The target is the HTH HARE-type domain of the probable DNA-directed RNA polymerase subunit delta from Limosilactobacillus reuteri subsp. reuteri.

Target sequence: LSMIEVAHAILAHHGKAMAFVDLTNEVQQYLGKSDEEIRERLAQFYTDLNVDGSFISLGDNTWGLRAW

Starting antibody Fv, numbered sequentially along each chain: VH: QVQLVQSGAEVKKPGASVKVSCKASGYTFTTHDIEWVRQAPRQGLEWMGEINPDSGKTRLNQKFKDRVTMTRDTSTSTVYMELSSLRSEDTAVYYCARTRFFYPMGYWGQGTLVTVSS VL: DIVMTQTPLSLSVTPGQPASISCRSSQSLVDSYGDTNFYWYLHKPGQPPQLLIYEVSKRFSGVPDRFSGSGSGTDFTLKISRVEAEDVGVYYCMQGVQIPPTFGGGTKVEIK

All structures and binding outcomes here are computed predictions, not measurements.

What happens to binding when the starting design takes the substitution heavy T31→R?

Prediction: It likely goes up. In CDR-H1, threonine makes a backbone hydrogen bond to target Q28. Arginine instead lies against target G32 and bonds backbone to backbone with target D35. Heavy H32 and F101 also gain contacts, so the benefit may come from how the loops settle more than from the new charge. This design becomes the incumbent, the best so far and the base for further substitutions.

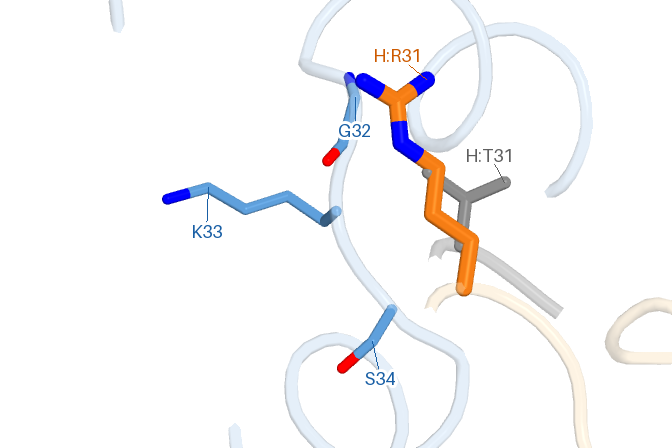
Heavy T31→R, with the old side chain in gray, the new one in orange, and target G32, K33 and S34 in blue. In every panel, a dashed line is a polar contact in that particular model; the text goes by what most predictions agree on, which may be fewer bonds.

Claim: the light D35→N design is a better binder than the incumbent. Agree or disagree?

Prediction: Agree, it is expected to bind better. Both side chains at this CDR-L1 position touch target V21 and hydrogen-bond to target N61. The amide preserves that bond without a negative charge, which plausibly suits a hydrophobic neighbor on an acidic target. The substitution is kept.

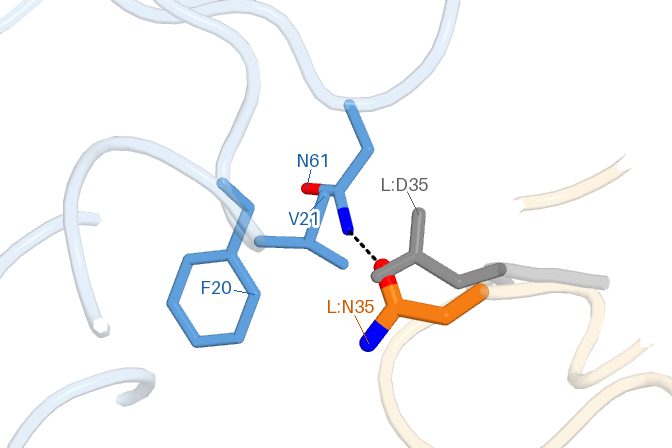
Light D35→N beside target F20, V21 and N61.

Is heavy Y103→I / light Y33→E an improvement over the incumbent?

Prediction: No, it is modelled as a step backward. Isoleucine in CDR-H3 gives up the tyrosine's hydrogen bond to target D22 and most of its contact with target N25. Glutamate in CDR-L1 still meets target L42 and Y46 but loses target F20 and A43. This design alone cannot divide the blame, and the pair is dropped.

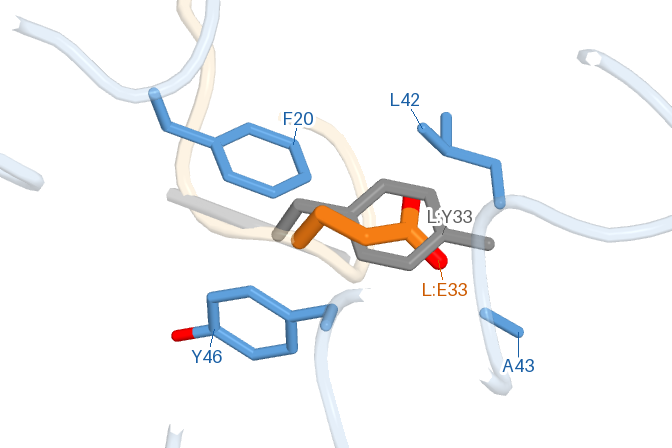
Light Y33→E with target F20, L42, A43 and Y46.

True or false: with light Y33→E alone, the antibody no longer binds as well as the incumbent.

Prediction: True, it is expected to bind less well. Tyrosine covers target F20, L42, A43 and Y46 and hydrogen-bonds to the backbone of that alanine. Glutamate loses the alanine but reaches the other three, and a carboxylate is probably a poor replacement for a ring on so hydrophobic a patch. The incumbent stands.

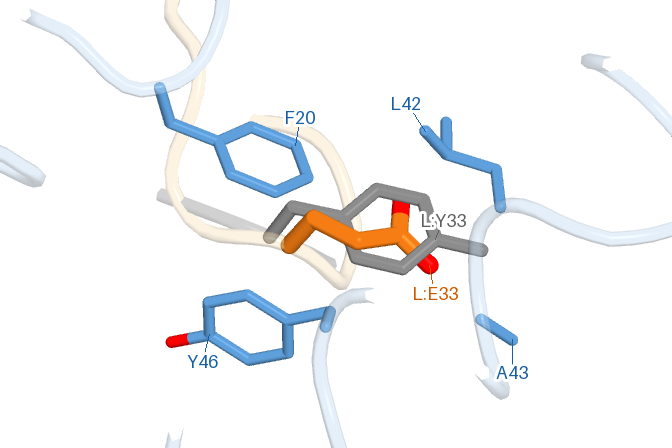
Light Y33→E facing target F20, L42, A43 and Y46.

What happens to binding in the heavy T99→K design?

Prediction: It likely goes down. Threonine in CDR-H3 only grazes target D35. Lysine presses against that aspartate but brings its positive charge near target R39, while heavy N52 and S55 lose their hydrogen bonds to target E36. Repulsion and added bulk may both contribute. The lysine is not kept.

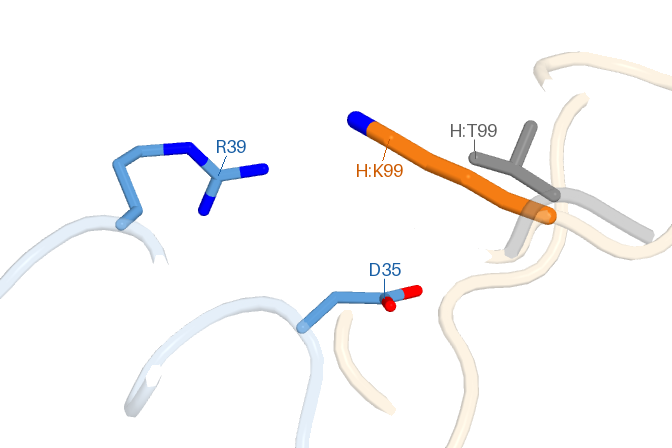
Heavy T99→K near target D35 and R39.

Claim: the light Y33→M design binds better than the incumbent. Agree or disagree?

Prediction: Disagree; its computed binding is worse. Methionine retains contact with target F20, L42 and Y46 but loses the packing and hydrogen bond at target A43. Since an uncharged, flexible chain also falls short, the patch seems to prefer a broad aromatic ring. Tyrosine stays.

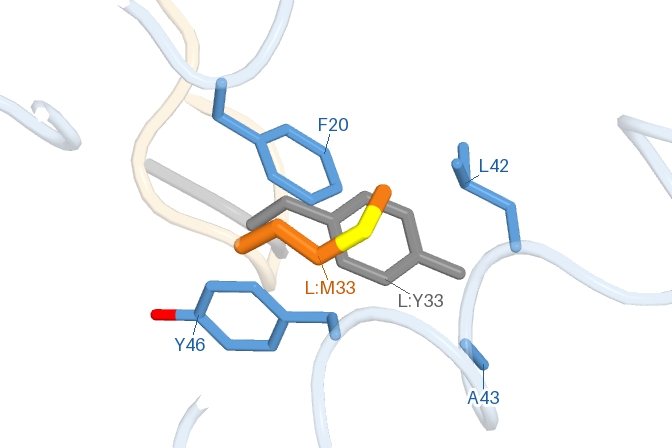
Light Y33→M among target F20, L42, A43 and Y46.

Does heavy K57→R / heavy Y103→I improve on the incumbent?

Prediction: No, it is expected to be on par. Arginine in CDR-H2 preserves lysine's salt bridge to target E36. Isoleucine loses the hydrogen bond to target D22, but light K58 forms a salt bridge with that aspartate, perhaps compensating. The pair is set aside.

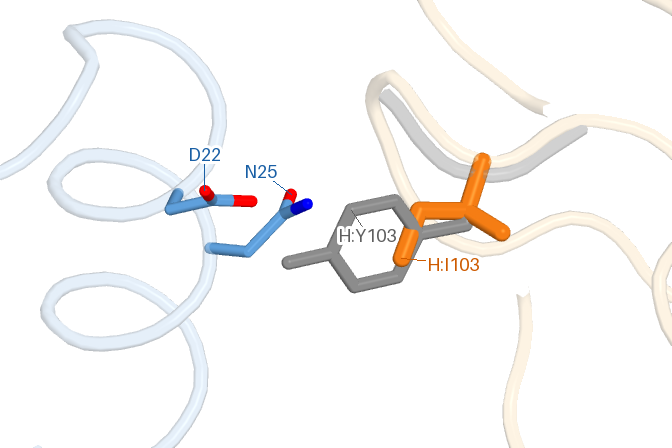
Heavy Y103→I beside target D22 and N25.

True or false: with heavy R31→H, binding falls below that of the incumbent.

Prediction: False; it likely binds about as well. Histidine still rests on target G32, although arginine's hydrogen bonds to the backbone of target G32 and D35 disappear, as does the salt bridge from heavy D33 to target R39. The contacts do not explain why these losses cost so little. Arginine remains.

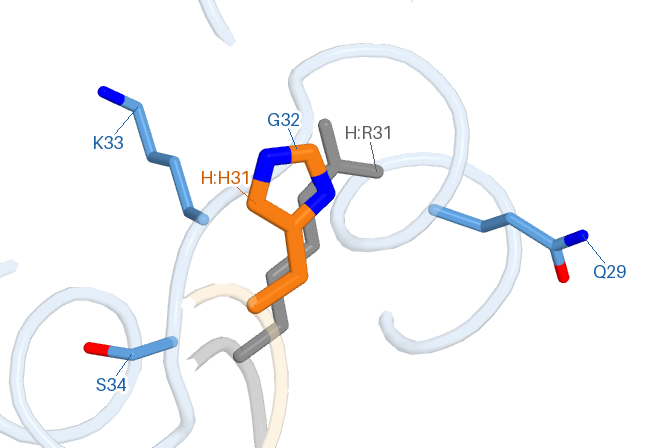
Heavy R31→H with target Q29, G32, K33 and S34.

What happens to binding with heavy N52→S / heavy T99→A?

Prediction: It likely goes up slightly. Serine in CDR-H2 stays against target E36 without asparagine's hydrogen bond, and alanine, like threonine, hardly reaches target D35. Heavy H32 now packs against that aspartate, and heavy D54 bonds to target S34. Smaller side chains may let these neighbors settle in, though neither substitution can be credited alone. Both carry forward.

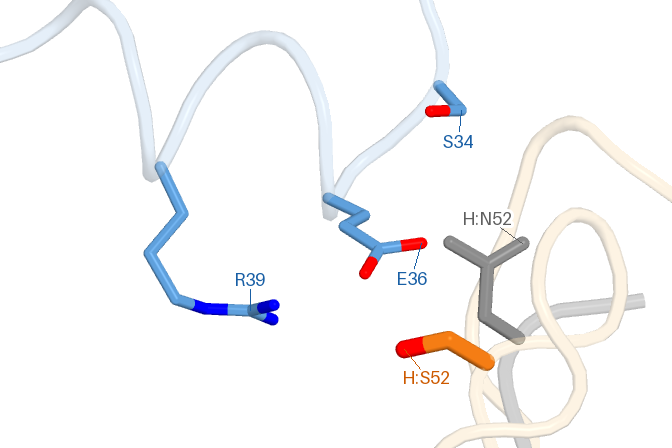
Heavy N52→S near target S34, E36 and R39.

Claim: light G34→N makes a better binder than the incumbent. Agree or disagree?

Prediction: Agree, though the modelled gain is slight. Glycine in CDR-L1 just brushes target N61, and asparagine adds only a faint touch on target Y46. Elsewhere, heavy Y103 loses its hydrogen bond to target D22. These contacts offer no clear reason for the gain, but the design becomes the incumbent.

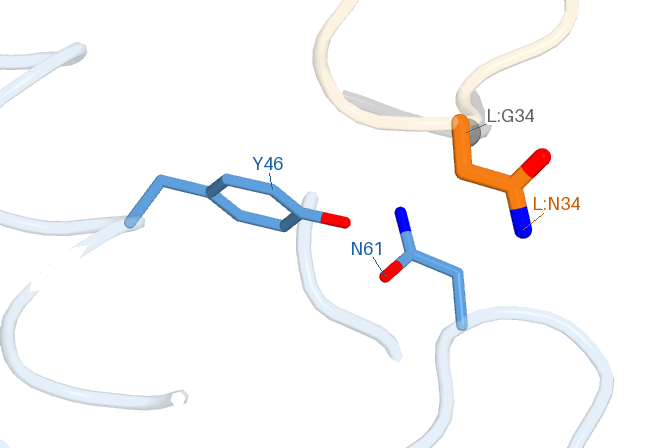
Light G34→N beside target Y46 and N61.

Is heavy Y103→I on its own an improvement over the incumbent?

Prediction: Yes, a slight improvement is expected. The incumbent's tyrosine already lacks its bond to target D22, and both side chains merely skim target N25. Removing an underused ring may therefore cost little, while light K58 shifts from target V21 to D22 and light N34 closes on target N61. Isoleucine is adopted.

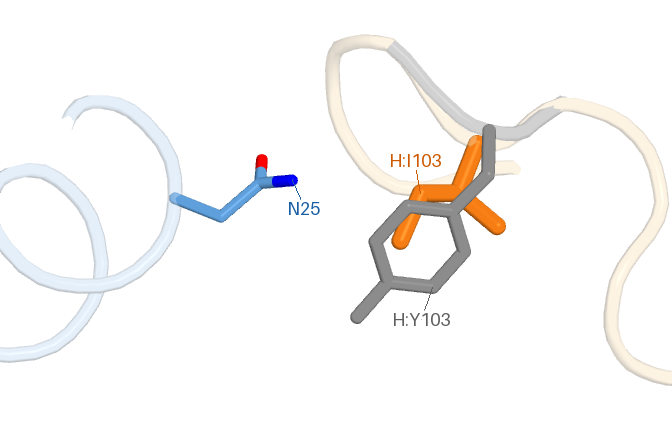
Heavy Y103→I next to target N25.

True or false: with heavy F101→W / light N34→S, the antibody no longer matches the incumbent's binding.

Prediction: True, it likely binds less well. Tryptophan in CDR-H3 keeps phenylalanine's contacts with target I38, R39 and L42, but loses packing against target D35 and a backbone hydrogen bond to target N25. Serine touches target N61 as asparagine does. The larger ring may fit poorly, although its effect is not isolated. Both substitutions are dropped.

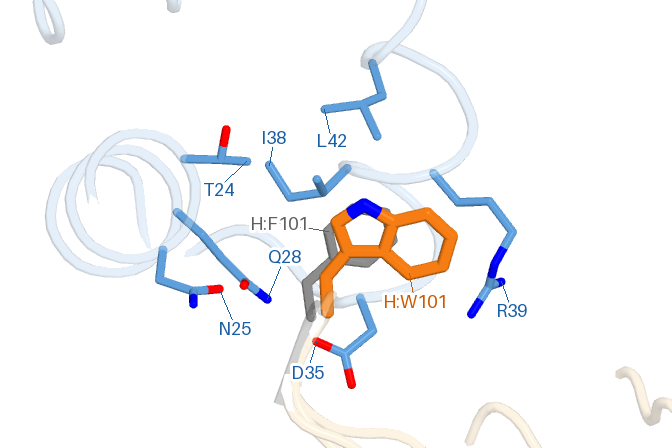
Heavy F101→W among target T24, N25, Q28, D35, I38, R39 and L42.

What happens to binding in the heavy S52→W / light Y33→W design?

Prediction: It likely stays put. Heavy W52 adds target R39 to serine's contact with target E36. Light W33 loses target A43 yet covers target F20, L42 and Y46. That is consistent with an aromatic ring mattering more than the alanine contact, though the two substitutions could be offsetting each other. The incumbent is unchanged.

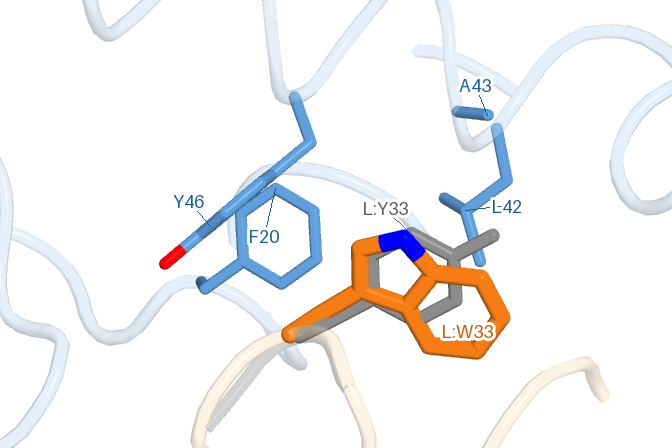
Light Y33→W with target F20, L42, A43 and Y46.

Claim: heavy K57→R alone gives a better binder than the incumbent. Agree or disagree?

Prediction: Disagree; computed binding is about equal. Arginine forms salt bridges to both target E36 and E40, where lysine reaches only the first. However, heavy D54 and R100 lose hydrogen bonds to target S34 and Q29, respectively, possibly cancelling the benefit. Lysine stays.

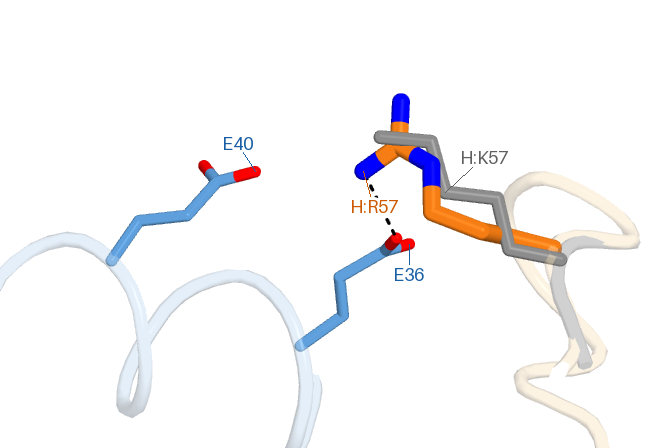
Heavy K57→R near target E36 and E40.

Is the heavy R100→K design an improvement over the incumbent?

Prediction: No, it is modelled as on par. Lysine keeps this CDR-H3 position against target N25, but lacks arginine's hydrogen bonds to that residue's backbone and to target Q29. A long, positive side chain may be enough here without those bonds. Arginine is retained.

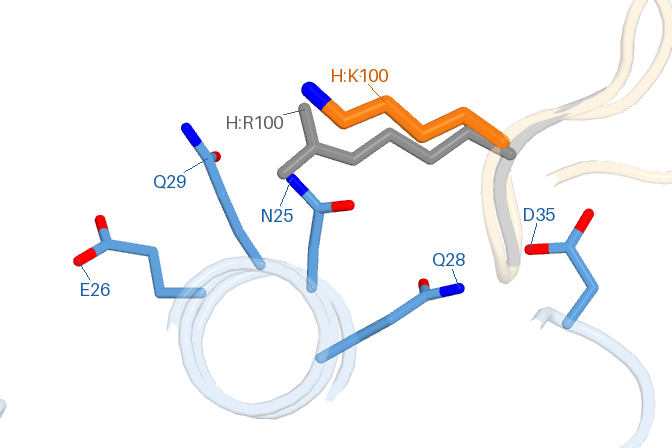
Heavy R100→K with target N25, E26, Q28, Q29 and D35.

True or false: with heavy S55→R, the antibody binds less well than the incumbent.

Prediction: False; it is expected to bind just as well. This CDR-H2 position exchanges a hydrogen bond to target E36 for a salt bridge to target E40, and heavy R59 pairs with the vacated glutamate. Charge pairs must compete with water, which may be why they add nothing here. Serine remains.

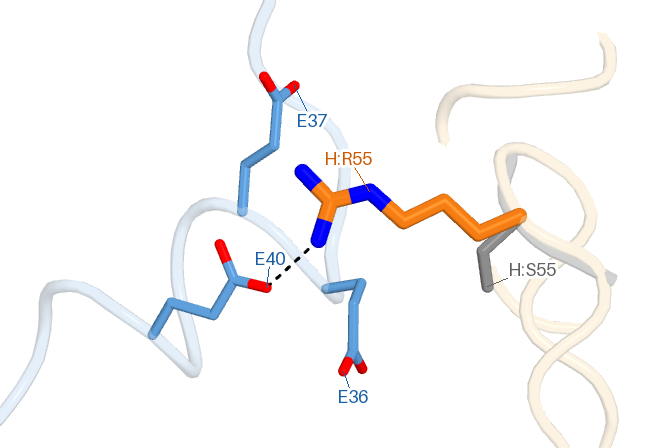
Heavy S55→R beside target E36, E37 and E40.

What happens to binding in the heavy R31→Y design?

Prediction: It likely holds steady. Tyrosine preserves the contact with target G32 and the backbone bond with target D35, and adds a hydrogen bond to the glycine's backbone. With contacts directed at the target's main chain, side-chain identity seems to matter little. The incumbent stands.

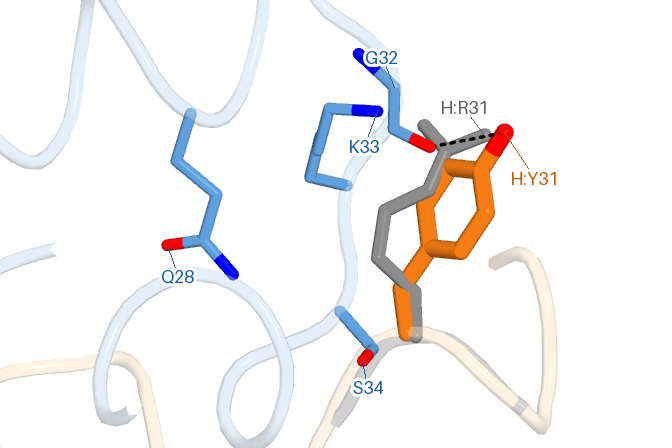
Heavy R31→Y near target Q28, G32, K33 and S34.

Claim: the reversion heavy R31→T binds better than the incumbent. Agree or disagree?

Prediction: Disagree; the two are expected to be about equal. Threonine gives up the contact with target G32 but holds the backbone bond to target D35, which it lacks in the starting design. The loop apparently no longer needs arginine to sit well, suggesting that a substitution's value depends on its surroundings. The reversion is not adopted.

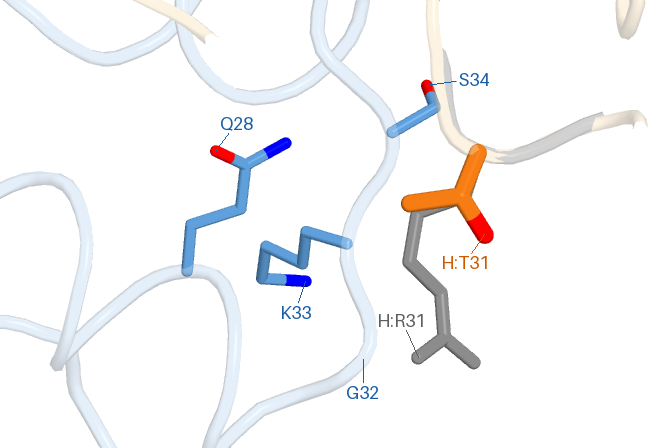
Heavy R31→T with target Q28, G32, K33 and S34.

Is the heavy F101→L design an improvement over the incumbent?

Prediction: Yes, computed binding improves slightly. Leucine keeps packing against target D35 and I38 and the backbone bond to target N25. It leaves target R39 and L42, loses the backbone bond to the aspartate, and picks up target Q28. Heavy R100 gains a bond to target N25 and heavy I103 reaches target V21, so a smaller hydrophobic residue may seat CDR-H3 more comfortably. Leucine is kept.

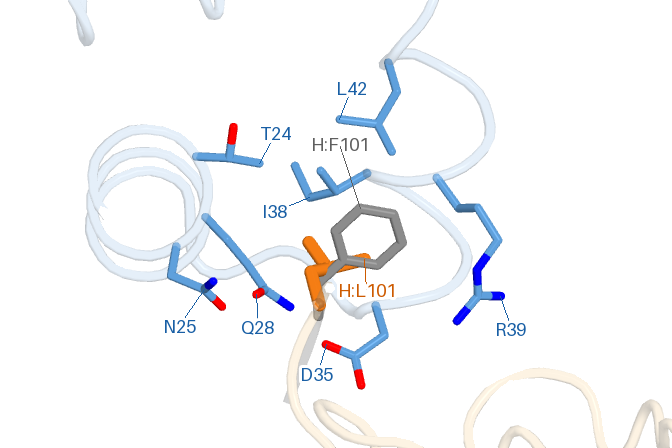
Heavy F101→L among target T24, N25, Q28, D35, I38, R39 and L42.

This last incumbent is the best design overall and is predicted to bind far better than the start, with a confidently modelled interface. It carries heavy T31→R / N52→S / T99→A / F101→L / Y103→I and light G34→N / D35→N.

Final sequence: VH: QVQLVQSGAEVKKPGASVKVSCKASGYTFTRHDIEWVRQAPRQGLEWMGEISPDSGKTRLNQKFKDRVTMTRDTSTSTVYMELSSLRSEDTAVYYCARARLFIPMGYWGQGTLVTVSS VL: DIVMTQTPLSLSVTPGQPASISCRSSQSLVDSYNNTNFYWYLHKPGQPPQLLIYEVSKRFSGVPDRFSGSGSGTDFTLKISRVEAEDVGVYYCMQGVQIPPTFGGGTKVEIK

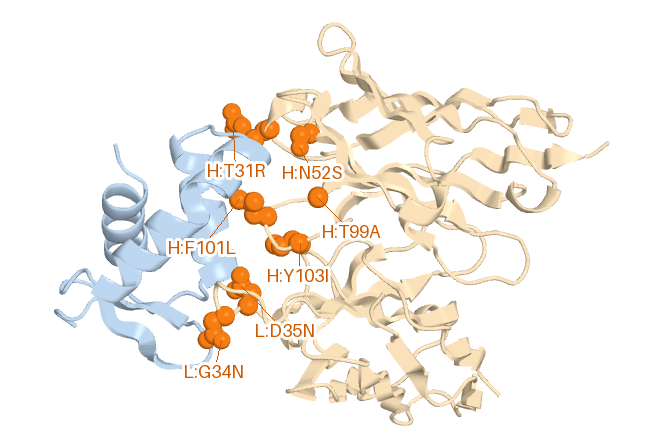
The whole final complex, with the target in pale blue, the binder in pale orange, and side chains that differ from the start as orange spheres.

The predictions favor a hydrophobic center built from CDR-L1 and CDR-H3. An aromatic ring at light 33 covers target F20, L42 and Y46, joined by heavy F102 on target F20, V21 and L42. Medium-sized aliphatic residues have a slight edge at heavy 101, against target Q28, D35 and I38, and at heavy 103, against target V21. Neutral amides suit light 34 and 35, beside target N61, and small residues at heavy 52 and 99 are mildly favored as a pair.

Around that center, the best model pairs heavy D33 with target R39, heavy K57 with target E36 and light K58 with target D22, while heavy H32 and R100 hydrogen-bond to target D35 and N25, respectively. Extra salt bridges from CDR-H2 bring no predicted gain, and heavy 31 accepts varied side chains in the later designs. The predictions argue against glutamate or methionine at light 33, a negative charge at light 35, lysine at heavy 99 near target R39 and, less certainly, a ring as large as tryptophan at heavy 101.